Biochemist: The target is a DUF3775 domain-containing protein: MTPATETLTDNSHLLPIANFTDSPQSMALAEKFGDRDLSKLTHTDQSALVLILAKLIYRNHIQKPIDIWEAAEQAIAEDEDQTSDDMGTALGLLEGIDPDDAIGLIQFLVQ

The starting antibody Fv, numbered sequentially along its heavy (H:) and light (L:) chains, is: VH: EVQLEQSGAELMKPGASVKISCKATGYDIMNTITEWIKQRPGHSLEWIGEIYAGGGYEYYNEKVKGKVTFTADASSNTAYMQLSSLTSEDSAVYYCARYMRPHYYWGQGTTLTVSS VL: DIELTQSPATLSVTPGDSVSLSCRASQSVGDFVHWYQQKSHESPRLLIKYADELLSGIPSRFSGSGSGTDFTLSINSVETEDFGVYFCQQRYSVPYTFGGGTKLDIK

Co-folded model of the target and the binder:
Amino acid sequence: MTPATETLTDNSHLLPIANFTDSPQSMALAEKFGDRDLSKLTHTDQSALVLILAKLIYRNHIQKPIDIWEAAEQAIAEDEDQTSDDMGTALGLLEGIDPDDAIGLIQFLVQ
Amino acid sequence: EVQLEQSGAELMKPGASVKISCKATGYDIMNTITEWIKQRPGHSLEWIGEIYAGGGYEYYNEKVKGKVTFTADASSNTAYMQLSSLTSEDSAVYYCARYMRPHYYWGQGTTLTVSS
Amino acid sequence: DIELTQSPATLSVTPGDSVSLSCRASQSVGDFVHWYQQKSHESPRLLIKYADELLSGIPSRFSGSGSGTDFTLSINSVETEDFGVYFCQQRYSVPYTFGGGTKLDIK
Repeated sequence: MTPATETLTDNSHLLPIANFTDSPQSMALAEKFGDRDLSKLTHTDQSALVLILAKLIYRNHIQKPIDIWEAAEQAIAEDEDQTSDDMGTALGLLEGIDPDDAIGLIQFLVQ
Repeated sequence: EVQLEQSGAELMKPGASVKISCKATGYDIMNTITEWIKQRPGHSLEWIGEIYAGGGYEYYNEKVKGKVTFTADASSNTAYMQLSSLTSEDSAVYYCARYMRPHYYWGQGTTLTVSS
Repeated sequence: DIELTQSPATLSVTPGDSVSLSCRASQSVGDFVHWYQQKSHESPRLLIKYADELLSGIPSRFSGSGSGTDFTLSINSVETEDFGVYFCQQRYSVPYTFGGGTKLDIK
């Protein structure tokens, strides 16, 4: 049994979201859920966000942009129930995020 | 609270144009997709298309190209669907809808009647 | 366009009966099928998303199954408030087409 994984996850090297993006949506997300690690969102939530943001970026590049909600539907579909209730709030804060800002947010999430 | 409130019933003559509105409450309509759906009496639902105004994207079902135009107005937080060159086949209830997990939100519907 | 064929068109039952409603897609849509209930003079109501995910607040007597081209909505022990029209919709690709509907009537 692994003891508390928080002691194994050293956040001292994590950079704040401002190092990756200055979008209002990303800043609101970090303010709500944690500046360096989105600690109030689960790891599953954060992994799902990476997929969703990638879908936004792809759809923008093929000139068929979608909103964050349709991106979530296309990216995680039936796996919505694997994400926390806070995920709805997180997606709402990301409404209107620009694709370039979505790239920066992904970089933050995977640091 | 998310709500979609549509404009009232319309009685129109053939050949006219009409603009149906869908006012959003609880979110910014420019940052999300609004879908439009048609239902003629005794028929199934017909997906007309969608608009993502802030992203500059619209999709029209091929069956309605040239008939239907979507717009949105940021200041009133309202999406619009304009139908042109009305015929009796345009008589239907028209819905706006928006997916925002976990729900699919629908307006109350706008009844359009086209008669001579 | 992906066509969805619902059967039967009308299903007459007595409260307490169990029923299954069919939706068949003209090509694979994965699990991207939603089921809606529409009562007279009302907007459609989403019941099940992605073939089998029952929305919060929908009675557990409703269930969905299927993937690919064949989808089923089941109602175990129909109640009087369940009468109305049921639609499937594919959300795999635009246009997001609907099936023709199944009307569930009291016998």

Structural biologist: Every structure and binding effect here is computed, not measured.

Biochemist: Does a mutant with H:T32L, H:G55R and H:R101S lose or gain affinity?

Structural biologist: It loses a great deal of predicted affinity. Originally, H:Thr32 touches target Glu95, H:Gly55 grazes target Pro65, and H:Arg101 lies against target Trp69, Glu80 and Met87, hydrogen-bonding to Thr83 and the Glu80 backbone. The mutant has no reliable pose, and no single swap can be blamed.

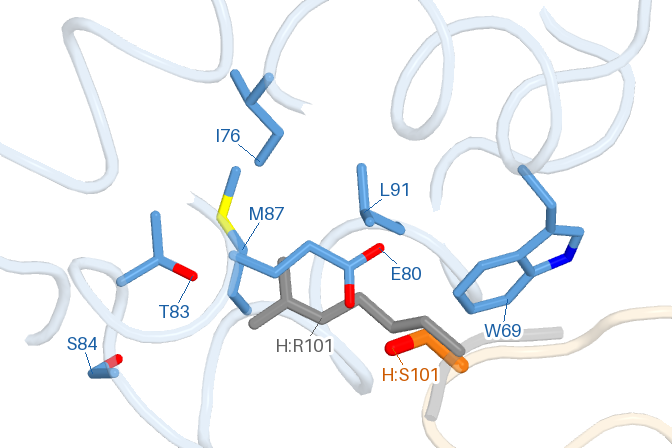
H:R101S near target Trp69, Glu80 and Thr83, with the old side chain gray, the new one orange and the target blue. Dashes in these pictures mark polar contacts in a single prediction; some don't hold up in repeat predictions, and the text doesn't count them.

Biochemist: Do H:Y57E, H:R98P and L:D31R improve recognition?

Structural biologist: No, predicted recognition worsens sharply, leaving the new contacts uncertain. H:Tyr57 rests on target Lys64 and Pro65, and H:Arg98 forms a salt bridge with target Glu95. Losing both may outweigh any relief of the repulsion between L:Asp31 and target Glu78.

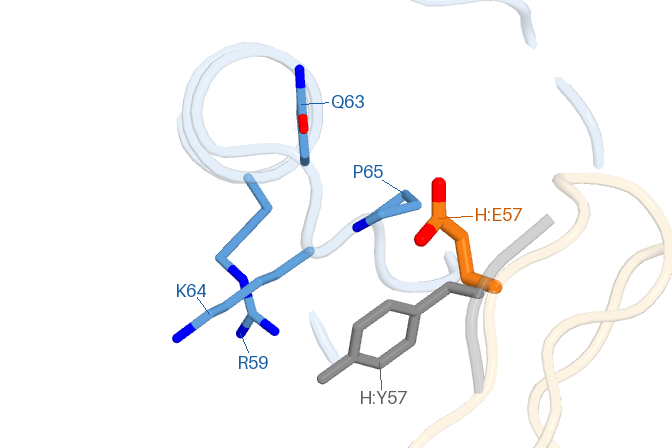
H:Y57E, overlaid on the earlier pose, beside target Lys64 and Pro65.

Biochemist: Would a mutant with H:Y99P, H:R101S and H:P102F bind less well?

Structural biologist: Yes, it is expected to bind far less well. H:Pro102 has no lasting contact, but H:Tyr99 and H:Arg101 both engage target Trp69 and Glu80. Removing them together may unsettle this loop, though there is no trustworthy pose to show it.

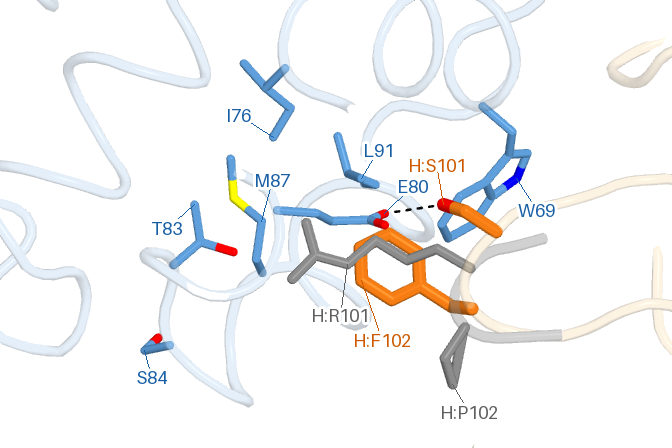
H:R101S and H:P102F near target Trp69, Glu80 and Leu91.

Biochemist: Is combining H:N31H, H:I33V and H:Y57R beneficial, detrimental or neutral?

Structural biologist: Strongly detrimental in the prediction, with no clear placement on the target. H:Asn31 meets target Glu95 and Gly96, while H:Ile33 covers target Ile66, Asp67 and Glu70. Valine offers less packing surface, and H:Arg57 might repel target Lys64, but these effects can't be separated.

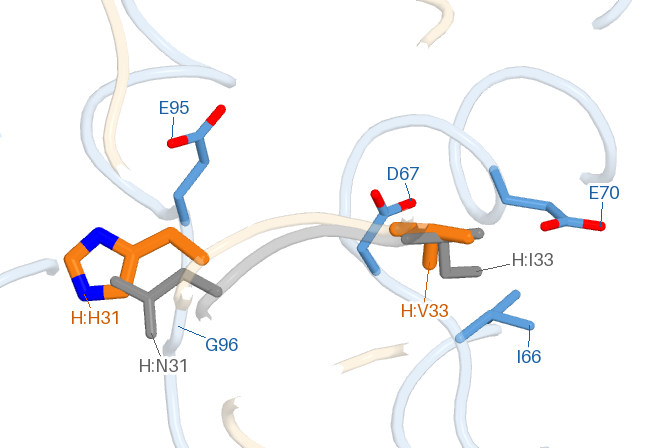
H:I33V and H:N31H, overlaid on the earlier pose, near target Asp67, Glu70 and Glu95.

Biochemist: Are H:Y52F, H:R98H and L:R91L a gain-of-affinity combination?

Structural biologist: No, computed affinity falls steeply, and the pose is unresolved. H:Tyr52, which lies along target Pro65 to Asp67, loses only its hydroxyl. The larger cost may be removing two salt bridges, from H:Arg98 to target Glu95 and from L:Arg91 to target Glu73.

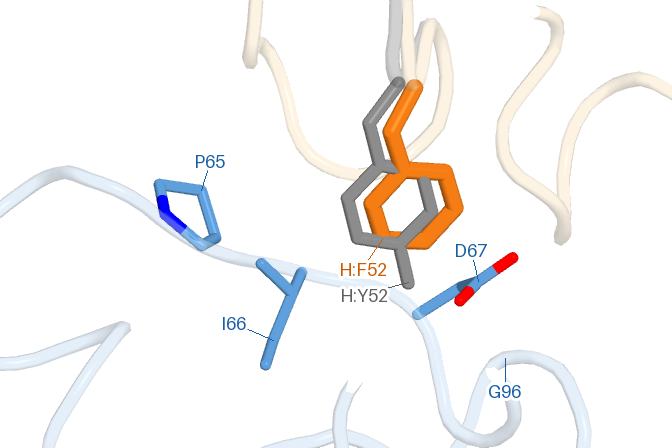
H:Y52F, overlaid on the earlier pose, beside target Pro65, Ile66 and Asp67.

Biochemist: Would H:G55L, H:Y99R and L:Y96A compromise the binder's hold?

Structural biologist: Yes, the modelled hold weakens severely. The swaps add bulk near target Pro65 and remove two rings: H:Tyr99, against target Trp69, and L:Tyr96, which contacts and hydrogen-bonds to target Glu70. What replaces those contacts can't be read reliably.

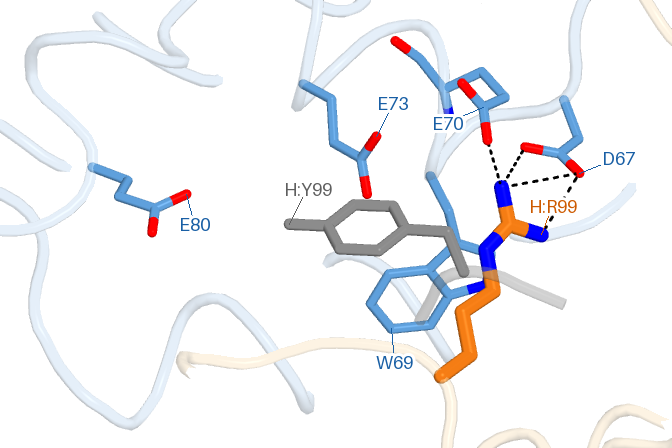
H:Y99R near target Trp69, Glu73 and Glu80.

Biochemist: Is affinity lost or gained with H:Y27R, H:R98L and L:H34Q?

Structural biologist: A large loss is predicted, without a dependable pose. H:Tyr27 only brushes target Glu95, so disturbing H:Arg98's bridge to that glutamate, or L:His34's hydrogen bond to target Glu73, may matter more. The starting Fv remains the working design.

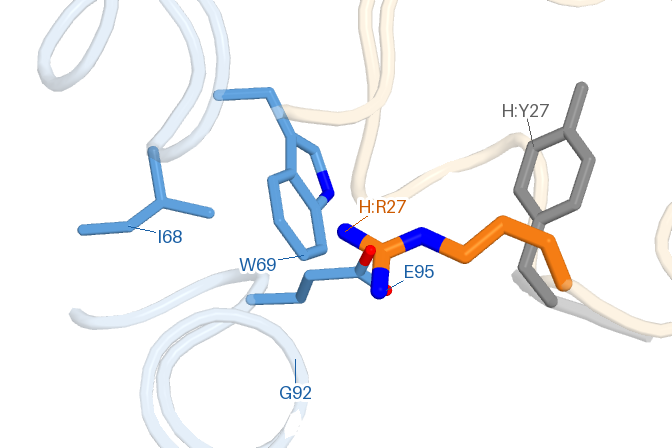
H:Y27R, overlaid on the earlier pose, near target Trp69 and Glu95.

Biochemist: Do H:I33T, H:G55R and H:P102F confer better recognition?

Structural biologist: Yes, predicted recognition improves, and all three enter the working design. H:Thr33 keeps isoleucine's backbone hydrogen bond to target Asp67 and adds a bond to Glu70. H:Arg55 reaches where glycine cannot, lying against target Pro65 and Pro99 and pairing with Asp98. H:Phe102, unlike proline, settles onto target Trp69, Glu80 and Leu91. Together these gains apparently outweigh hydrogen bonds lost from H:Tyr99, H:Arg101 and L:Tyr96.

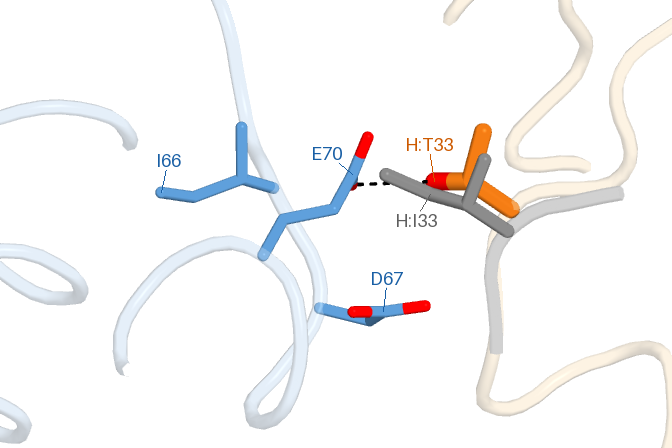
H:I33T beside target Ile66, Asp67 and Glu70.

Biochemist: Would adding H:T32L and H:R55E make it bind less well?

Structural biologist: Yes, far less well by prediction, with no settled pose. In the working design, H:Thr32 touches target Asp67 and H:Arg55 pairs with target Asp98. Glutamate would plausibly turn that attraction into repulsion, though this mutant doesn't isolate it.

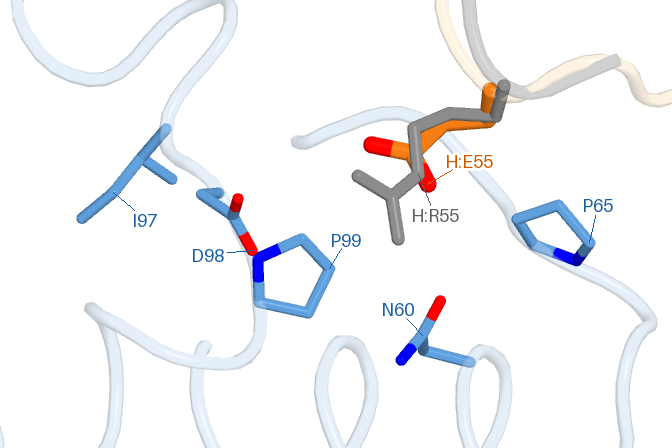
H:R55E, overlaid on the earlier pose, near target Pro65, Asp98 and Pro99.

Biochemist: How would you label H:T32K, H:R101M and L:E53K: beneficial, detrimental or neutral?

Structural biologist: Highly detrimental, as computed. Beforehand, H:Thr32 meets target Asp67, H:Arg101 meets target Trp69, and L:Glu53 sits near target Glu80 and Asp81. Lysines look well matched to those acids, so the old contacts don't explain the loss, and the new ones are uncertain.

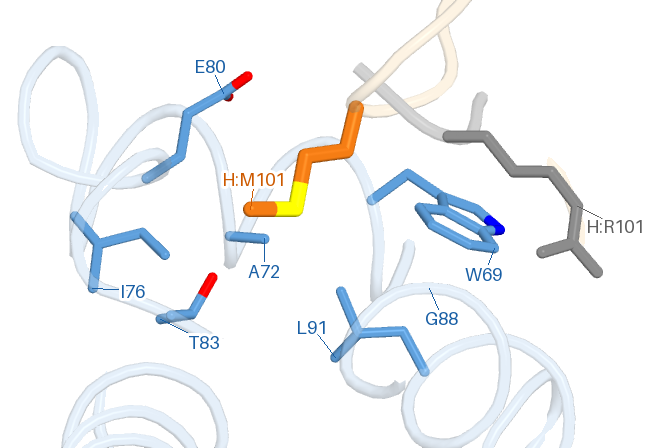
H:R101M near target Trp69, Ile76 and Glu80.

Biochemist: Is H:T32L with H:R101S a gain-of-affinity pair?

Structural biologist: Yes, predicted affinity improves, and both are carried forward. Where threonine touches target Asp67, H:Leu32 also reaches target Trp69 and Glu95. H:Ser101 only skims Trp69, and H:Arg98 loses its bridge to Glu95, so leucine's broader packing may compensate. Both swaps also appear in poorly faring mutants, which suggests that the accompanying residues matter.

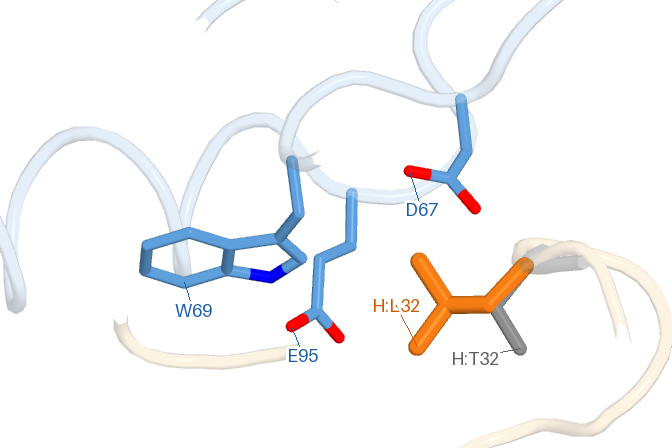
H:T32L among target Asp67, Trp69 and Glu95.

Biochemist: Are H:Y99P, H:M100L and L:V94D likely to compromise the hold?

Structural biologist: Unlikely; the modelled hold tightens greatly, making this the working design. H:Tyr99 and H:Met100 both lean on target Trp69, whereas H:Pro99 meets target Glu70 and H:Leu100 meets target Glu73. H:Ser101 also reaches Glu73, and H:Phe102 gains target Ala72 and a backbone hydrogen bond to Glu73 while leaving Leu91. L:Asp94 merely grazes target Lys64, so I infer that the heavy loop reseats more favorably.

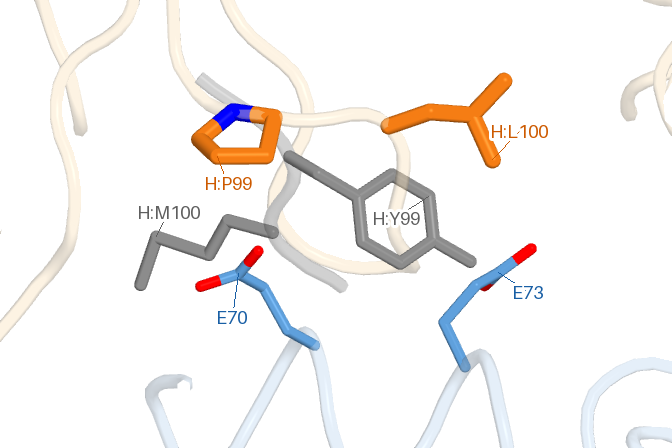
H:Y99P and H:M100L beside target Glu70 and Glu73, with the previous binder overlaid.

Biochemist: Does it gain or lose affinity with H:R98W and H:F102V?

Structural biologist: It is predicted to lose heavily. H:Arg98 now bridges to target Asp67, whereas tryptophan finds no stable contact. H:Phe102 spans target Trp69, Ala72, Ile76 and Glu80, but valine keeps only Trp69. Lost charge pairing and reduced coverage probably both contribute.

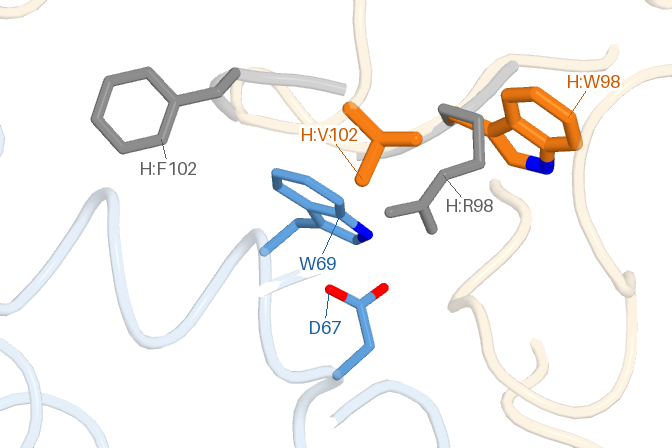
H:F102V and H:R98W near target Asp67 and Trp69, with the previous binder overlaid.

Biochemist: Is recognition improved by H:N31S, H:L100R and L:Y50R?

Structural biologist: No, computed recognition is much worse. H:Ser31 loses asparagine's contact with target Gly96, and L:Arg50 loses tyrosine's with target Ala77. H:Arg100 leaves target Glu73 for Trp69 and a salt bridge with Glu95, while H:Pro99 and H:Ser101 come off target Glu70 and Glu73. The new bridge may come at the cost of the loop's fit.

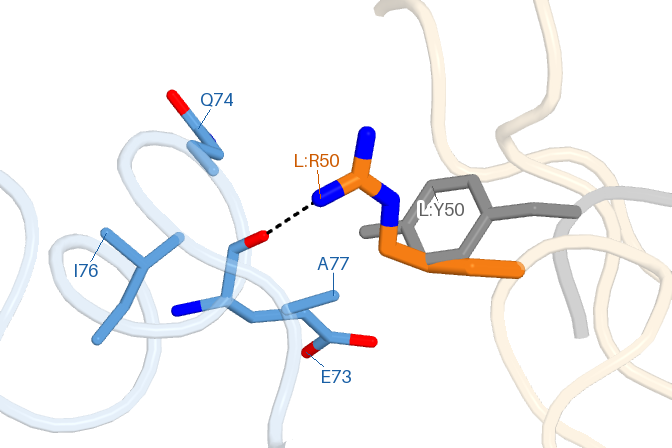
L:Y50R beside target Glu73, Ile76 and Ala77.

Biochemist: Would a mutant carrying H:L100I, H:H103K and L:L55M bind less well than the working design?

Structural biologist: Yes, predicted binding is much weaker. H:Ile100 contacts target Trp69 instead of Glu73, H:Lys103 loses histidine's contact with Trp69, and H:Phe102 loses its backbone bond to Glu73. Neither L:Leu55 nor L:Met55 steadily touches the target, so a displaced heavy loop seems the likelier cause.

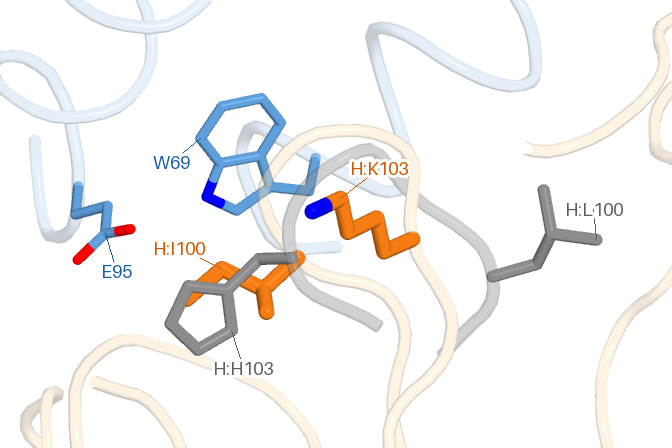
H:L100I and H:H103K near target Trp69 and Glu95, with the previous binder overlaid.

Biochemist: Which design is best overall?

Structural biologist: The one carrying H:T32L, H:I33T, H:G55R, H:Y99P, H:M100L, H:R101S, H:P102F and L:V94D, predicted to bind far better than the start: VH: EVQLEQSGAELMKPGASVKISCKATGYDIMNLTTEWIKQRPGHSLEWIGEIYAGRGYEYYNEKVKGKVTFTADASSNTAYMQLSSLTSEDSAVYYCARPLSFHYYWGQGTTLTVSS VL: DIELTQSPATLSVTPGDSVSLSCRASQSVGDFVHWYQQKSHESPRLLIKYADELLSGIPSRFSGSGSGTDFTLSINSVETEDFGVYFCQQRYSDPYTFGGGTKLDIK

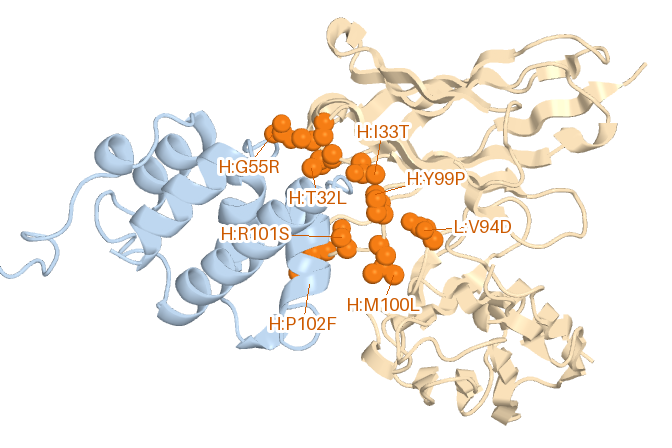
The final complex, with the target pale blue, the binder pale orange and the changed side chains as orange spheres.

Biochemist: What does this target want from a binder?

Structural biologist: The predictions favor nonpolar packing around target Trp69, with well-placed partners for the nearby acids. H:Leu32, the large ring of H:Phe102, and H:His103 all meet that tryptophan, while H:Pro99, H:Leu100 and the small H:Ser101 fit along target Glu70 and Glu73. The cationic H:Arg55 and H:Arg98 pair with target Asp98 and Asp67, respectively, and L:Lys49 with target Glu73 and Glu80. The hydroxyl-bearing H:Thr33 and L:Tyr50 hydrogen-bond to target Glu70 and Glu73, and the aromatic H:Tyr52 and H:Tyr57 cover target Pro65.

They disfavor mutants that replace H:Arg98 or H:Tyr57, reverse H:Arg55's charge, shrink H:Phe102, or exchange H:Leu100 for isoleucine or arginine, although these swaps always come with others. Acidic as this surface is, extra positive charge seems useful only where it preserves the packing.